# Designing a minibinder for YezC

The target is YezC, an uncharacterized HTH-type transcriptional regulator from Bacillus subtilis.

Target sequence: MDDTDLQILSHLQRNGRLTMVELGKLVGLSSPSAAERVRKLEDKGVITGYSANICYEKLNKHVTAFILMEPKSCKHYAAFATSHPDVAENHRITGMYSYVTKVVTESVHTLEDFIDTSMAHGKPTTLVVLSSSSCHPAF

Starting binder: GVDMKKFVKRLRKLVAKKEDEYEITLGAGRNKYTGNYAIIIYLDKKGIDDEDSPDNLAFVFFFKKDVTEEELEKAYEKVAKELSQ

Computed backbone of the complex, before any changes:
């Protein structure tokens, strides 16, 4: 992985809809050369996918929370969390808790329902997000 | 509308066929704020202490309150197919 590959990753991380012409201009490559590099990064699994950033408030989702879970069964909770429509992220972690689950939901009431339902799977501890800051990711 | 209690009863009969082999948990509920449904089915292989064993099965379904009979039948077929290997 060279400096050009790192520049490609940085630009795509900020704008995944760049054309190969645009990307090539940014990193000093022809369009075919940029496309080849991107394809290799995808084939090697350095680029694992592309997604949109979503403003959840415009989808009527006003509450974000992180759930720290001490599950009765890791398999059961993982199946529950990965299937639940309000779950944005689910992470297996170390320490006192086995999972941290990011929930994005309509209201405090739907959050309460998530928490109540999750209690069948273990002991949840809920951290409601009051505000967030945007950070520039370092890969 | 669909009869969710009848559907859950169908699922229970389907998974009960595996009762000698698995410890079965089946739960169903309705979200009081949205009216949406959740159904969970956990089959934990008897005689295995590893809760993460690949022999264990889990099915979790979330349906909107306006779920159709076709959607319910697809979920039933998914469970049936997995249990038949």
């Amino acid at each position: 992985m060279d400096d050009t590959d790192l520049q490609i990753l940085s630009h795509l991380q900020r704008n995944g809809r760049l054309t190969m012409v645009e990307l090539g201009k940014l990193v000093g490559l022809s369009s075919p050369s940029a496309a080849e590099r991107v394809r290799k990064l995808e084939d090697k699994g350095v680029i694992t996918g592309y997604s949109a950033n979503i403003c959840y408030e415009k989808l009527n989702k006003h509450v974000t929370a992180f759930i720290l879970m001490e599950p009765k069964s890791c398999k059961h909770y993982a199946a529950f969390a990965t299937s639940h429509p309000d779950v944005a992220e689910n992470h297996r972690i170390t320490g006192m808790y086995s999972y941290v689950t990011k929930v994005v939901t309509e209201s405090v009431h739907t959050l309460e329902d998530f928490i109540d339902t999750s209690m069948a799977h273990g002991k949840p501890t809920t951290l409601v997000v009051l505000s967030s800051s945007s950070c520039h990711p370092a890969f | 509308g669909v009869d969710m209690k009848k559907f859950v009863k169908r699922l229970r009969k389907l998974v009960a066929k595996k009762e000698d082999e698995y410890e079965i948990t089946l739960g169903a509920g309705r979200n009081k704020y949205t009216g949406n449904y959740a159904i969970i089915i956990y089959l934990d292989k008897k005689g295995i202490d590893d809760e993460d064993s690949p022999d264990n099965l889990a099915f979790v379904f979330f349906f909107k309150k306006d779920v159709t009979e076709e959607e319910l039948e697809k979920a039933y077929e998914k469970v049936a197919k997995e249990l038949s290997q």

Every structure and binding verdict here comes from computation rather than experiment.

## The binder's strands and adjoining loops

The first mutant combines P54Y and V60Q. The binder's Pro54, in a loop, grazes target Lys75, while its Val60, on strand 3, rests against target Ala79, Phe80 and Ser83. Should we expect binding to stay intact or change?

Result: It changes, and the prediction is far worse. No reliable bound arrangement emerges. Polar glutamine may suit this largely nonpolar patch poorly, but either edit could be responsible. The starting design remains the current lead.

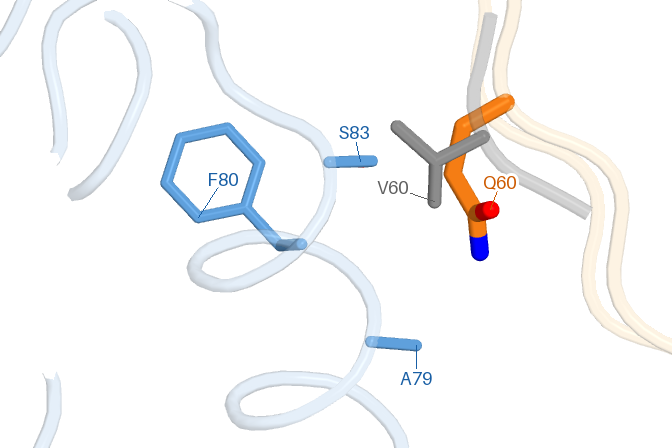
V60Q beside target Ala79, Phe80 and Ser83, with the old side chain gray, the new one orange and target residues blue. The close-ups each come from a single predicted structure, whose polar contacts are dashed; the description keeps to bonds found in a majority of the models.

K32N replaces a binder loop lysine that only brushes target Asp113. Might this mutant bind more poorly?

Result: Yes, poorer binding is expected, and the edit is dropped. The binder cannot be placed with confidence, which the lysine's faint contact does not explain.

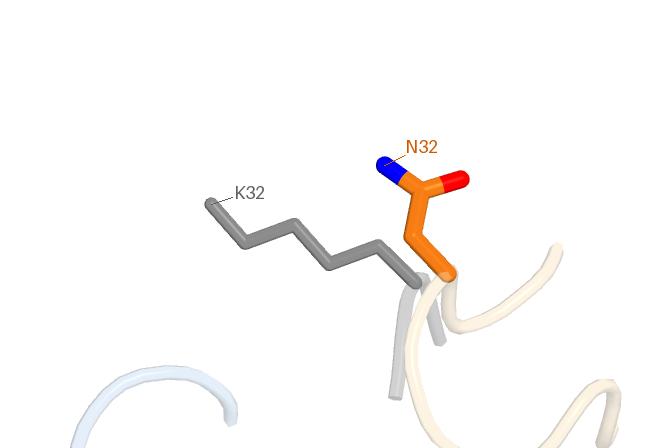
K32N, with no target residue near enough to be drawn.

G29E and I40F come together. The binder's Gly29, on strand 1, makes no lasting contact, and its Ile40, on strand 2, just reaches target His121. Is the mutant likely to gain or lose affinity?

Result: It is predicted to gain affinity and becomes the current lead. Phe40 lies against target Ala120 and His121, while Glu29 skims target Asp116, Thr117 and Ala120. Binder Tyr33 loses its packing against target Asp113. The aromatic ring plausibly covers the helix surface better than isoleucine, though neither edit can be credited alone.

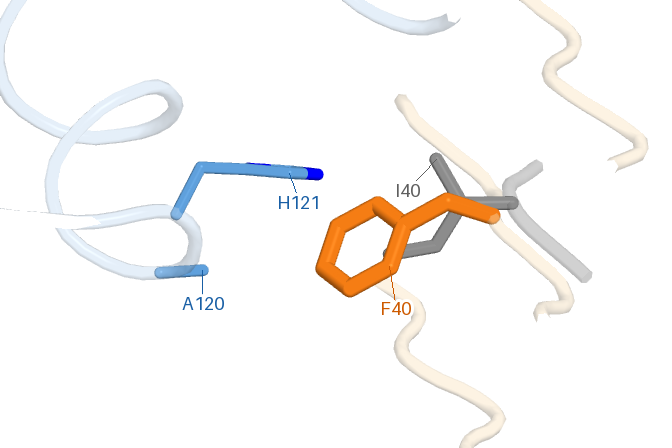
I40F beside target Ala120 and His121.

V60Y puts tyrosine in place of the binder valine that sits on target Ala79, Phe80 and Ser83. Is it predicted to improve on the current lead?

Result: No, it is a large step backward, with no dependable model of the complex. Tyrosine is probably too bulky for a spot that accommodates compact valine. Val60 stays.

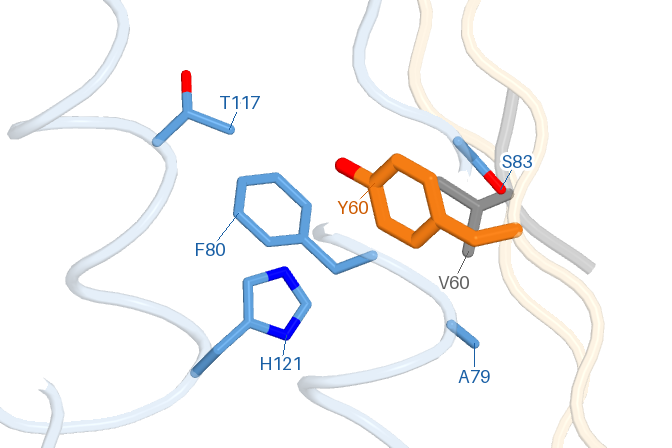
V60Y among target Ala79, Phe80, Ser83, Thr117 and His121.

N31A shortens a strand 1 asparagine that both touches target Asp113 and hydrogen-bonds to it. Does this sacrifice binding strength?

Result: No, predicted strength improves greatly, making this the current lead. Ala31 still touches target Asp113, and although the old hydrogen bond is gone, the backbones of binder Lys32 and Tyr33 now bond to that aspartate. Tyr33 also bonds to target Glu112. The smaller side chain seems to let the loop settle where its backbone can engage the carboxylate.

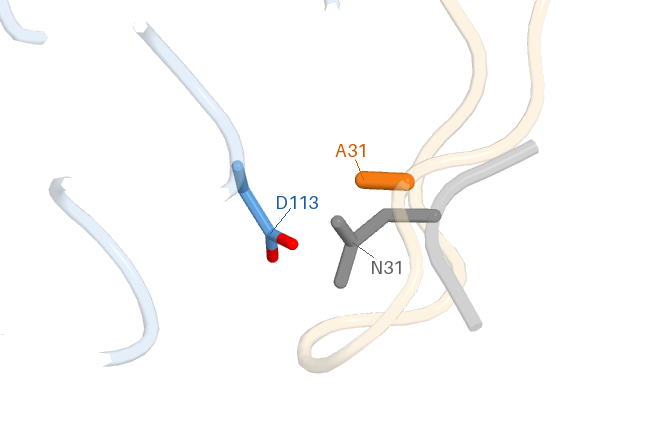
N31A beside target Asp113.

## Around target Lys75 and His121

S53Y replaces a binder loop serine whose backbone hydrogen-bonds to target Lys75. Should we expect this to alter binding or leave it intact?

Result: Predicted binding is left about the same, and the edit is not kept. Tyr53 finds no stable contact, and binder Glu51 and Asn56 stop packing against target Cys74 and Lys75, respectively. A new salt bridge from binder Asp44 to target Lys75 may offset those losses.

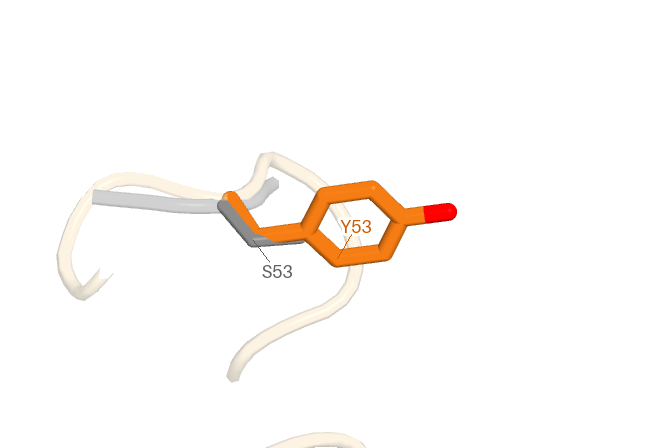
S53Y, with no target residue close enough to show.

E29Y and F40W enlarge two binder residues: Glu29, which skims target Asp116, Thr117 and Ala120, and Phe40, which covers target Ala120 and His121. Might the pair weaken binding?

Result: No, modelled binding is similar, so the current lead stands. Tyr29 leans on target Asp116 and Thr117, and Trp40 keeps the phenylalanine's partners. Binder Asp44 and Glu51 gain salt bridges to target Lys75 and Arg92, but Glu51 lets go of target Cys74, and binder Ser53 loses its bond to Lys75. The gains and losses may simply cancel.

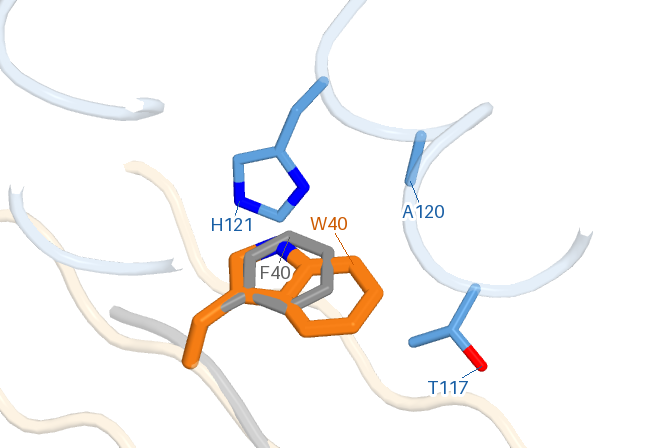
F40W beside target Thr117, Ala120 and His121.

## The loop facing target Asp113

K32N returns, this time in a binder whose Lys32 backbone hydrogen-bonds to target Asp113. Is affinity likely to rise or fall?

Result: Predicted affinity rises slightly, and this mutant becomes the current lead. Asn32 keeps the backbone bond. Binder Glu29 now rests on target Thr117, while binder Tyr33 settles against target Thr110, giving up its contacts with target Glu112 and its packing against Asp113. The same edit scored poorly in the starting design, so its effect apparently depends on the intervening edits, perhaps the neighboring alanine.

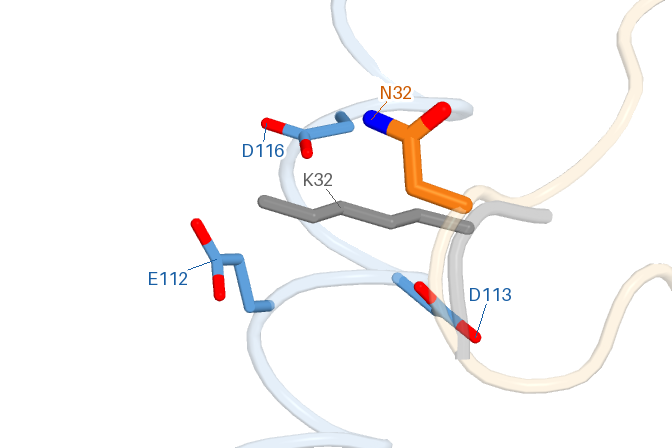
K32N near target Glu112, Asp113 and Asp116.

T34R is paired with V60I. The binder's loop residue Thr34 bonds to target Asp113 through both backbone and side chain, and its Val60 contacts target Ala79, Phe80 and Ser83. Is this mutant predicted to be an improvement?

Result: No, it is a slight step backward and is set aside. Arg34 keeps only the backbone bond to Asp113, but adds a salt bridge to target Asp86, a hydrogen bond to target Thr105 and packing against target Thr110. Ile60 loses touch with target Phe80. The lost contacts may outweigh the new ones, though the two edits cannot be separated.

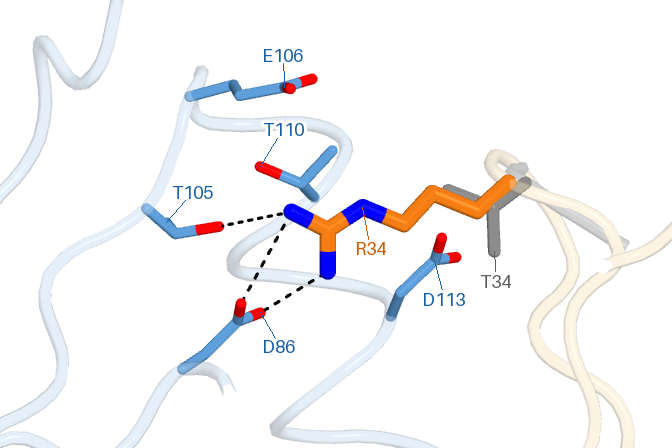
T34R among target Asp86, Thr105, Glu106, Thr110 and Asp113.

A31P swaps the strand 1 alanine touching target Asp113 for proline. Does that cost binding strength?

Result: Yes, computed strength falls, and alanine stays. Pro31 still touches the aspartate, but binder Asn32 loses its backbone bond to it. Proline restricts backbone geometry and may hold the adjoining loop in a less suitable shape.

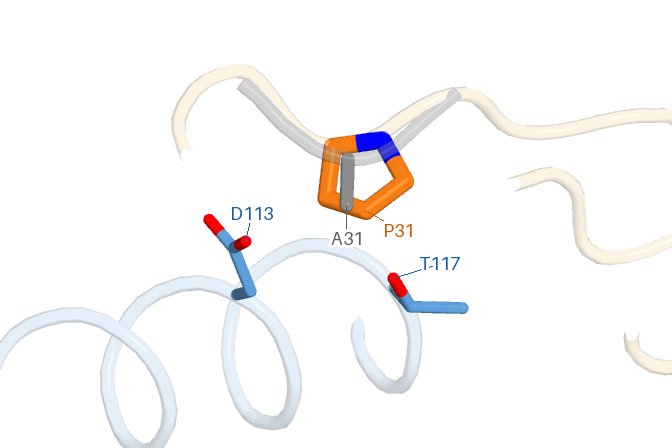
A31P beside target Asp113 and Thr117.

N32R and T34S alter two binder loop residues whose backbones bond to target Asp113, as does the hydroxyl of Thr34. Should we expect binding to hold or shift?

Result: It is predicted to hold, and the current lead is unchanged. All those bonds survive, and Arg32 adds a salt bridge to target Glu112. Binder Tyr33 trades target Thr110 for contacts with Glu112 and Asp113, while binder Glu29 leaves target Thr117. Serine's hydroxyl appears able to stand in for threonine's.

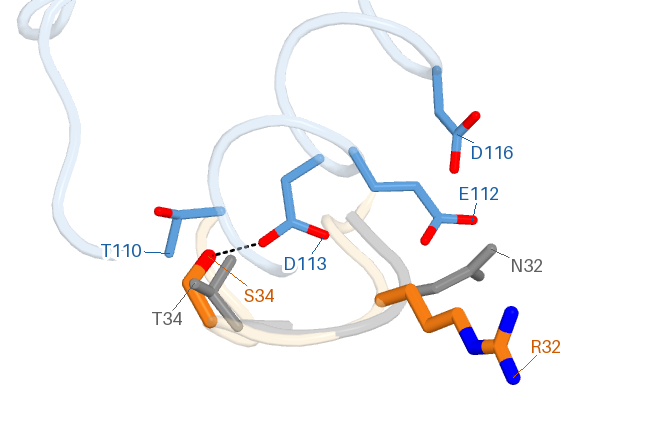
N32R and T34S near target Thr110, Glu112, Asp113 and Asp116.

## Along the target's helices

E51D shortens a binder loop glutamate that lies against target Lys75 and hydrogen-bonds to the backbone of target Cys74 and Lys75. Might this mutant bind less well?

Result: No, similar binding is expected, and Glu51 is retained. Asp51 still lies against Lys75 but exchanges the backbone bonds for a salt bridge to it, and binder Glu29 loses its packing with target Thr117. Either acid seems able to find a useful partner here.

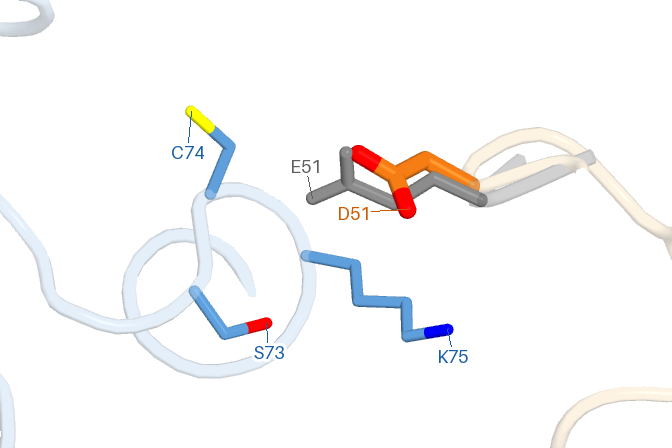
E51D beside target Ser73, Cys74 and Lys75.

F40M replaces the strand 2 ring lying on target Ala120 and His121 with methionine. Is a gain or a loss of affinity more likely?

Result: A loss is predicted, so Phe40 stays. Met40 keeps His121 and reaches target Phe80 but leaves Ala120, and binder Glu29 slips off target Thr117. A flexible chain probably covers this surface less well than a flat ring, consistent with the tolerated tryptophan mutant.

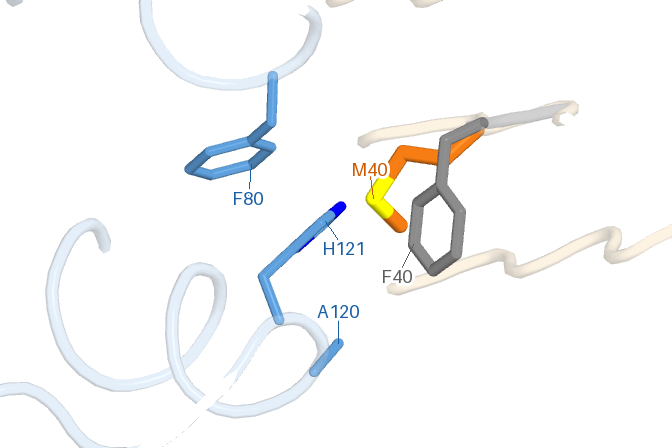
F40M beside target Phe80, Ala120 and His121.

A31K puts a positively charged lysine where the binder's alanine touches negatively charged target Asp113. Is it predicted to improve on the current lead?

Result: No, it is far worse and is discarded. Lys31 touches Asp113 without forming a salt bridge and hydrogen-bonds to target Thr117. Binder Asn32 and Tyr33 both lose their backbone bonds to Asp113, and Tyr33 leaves target Thr110. The long side chain likely crowds the loop away.

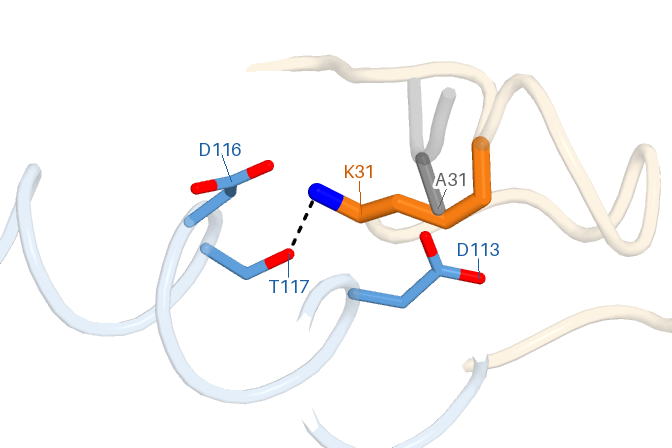
A31K near target Asp113, Asp116 and Thr117.

## The whole interface

The best design carries G29E, N31A, K32N and I40F. It has a confidently modelled interface and is predicted to bind far better than the start.

Final binder: GVDMKKFVKRLRKLVAKKEDEYEITLGAERANYTGNYAIFIYLDKKGIDDEDSPDNLAFVFFFKKDVTEEELEKAYEKVAKELSQ

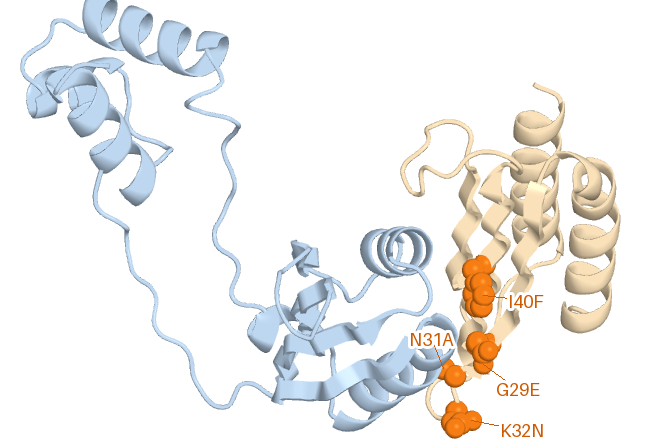
The final complex, with the target pale blue, the binder pale orange and side chains that differ from the start as orange spheres.

The predictions favor a binder whose backbone at positions 32 to 34 hydrogen-bonds to target Asp113. Small alanine at 31 appears to permit this best, while asparagine, proline and lysine all fare worse. Asparagine at 32 helps slightly in that setting, a small hydroxyl side chain suits 34, and Tyr33 rests on target His109 and Thr110.

They also favor an aromatic ring at binder position 40, over target Ala120 and His121, and compact valine at 60, against target Ala79, Phe80 and Ser83. Methionine at 40 and tyrosine at 60 are best avoided, and every mutant that replaces Val60 falls behind. Binder Tyr42, Asp44 and Phe62 also contact the target but are untested. Binder positions 51 and 53 are more forgiving, and extra salt bridges do not reliably improve predicted binding.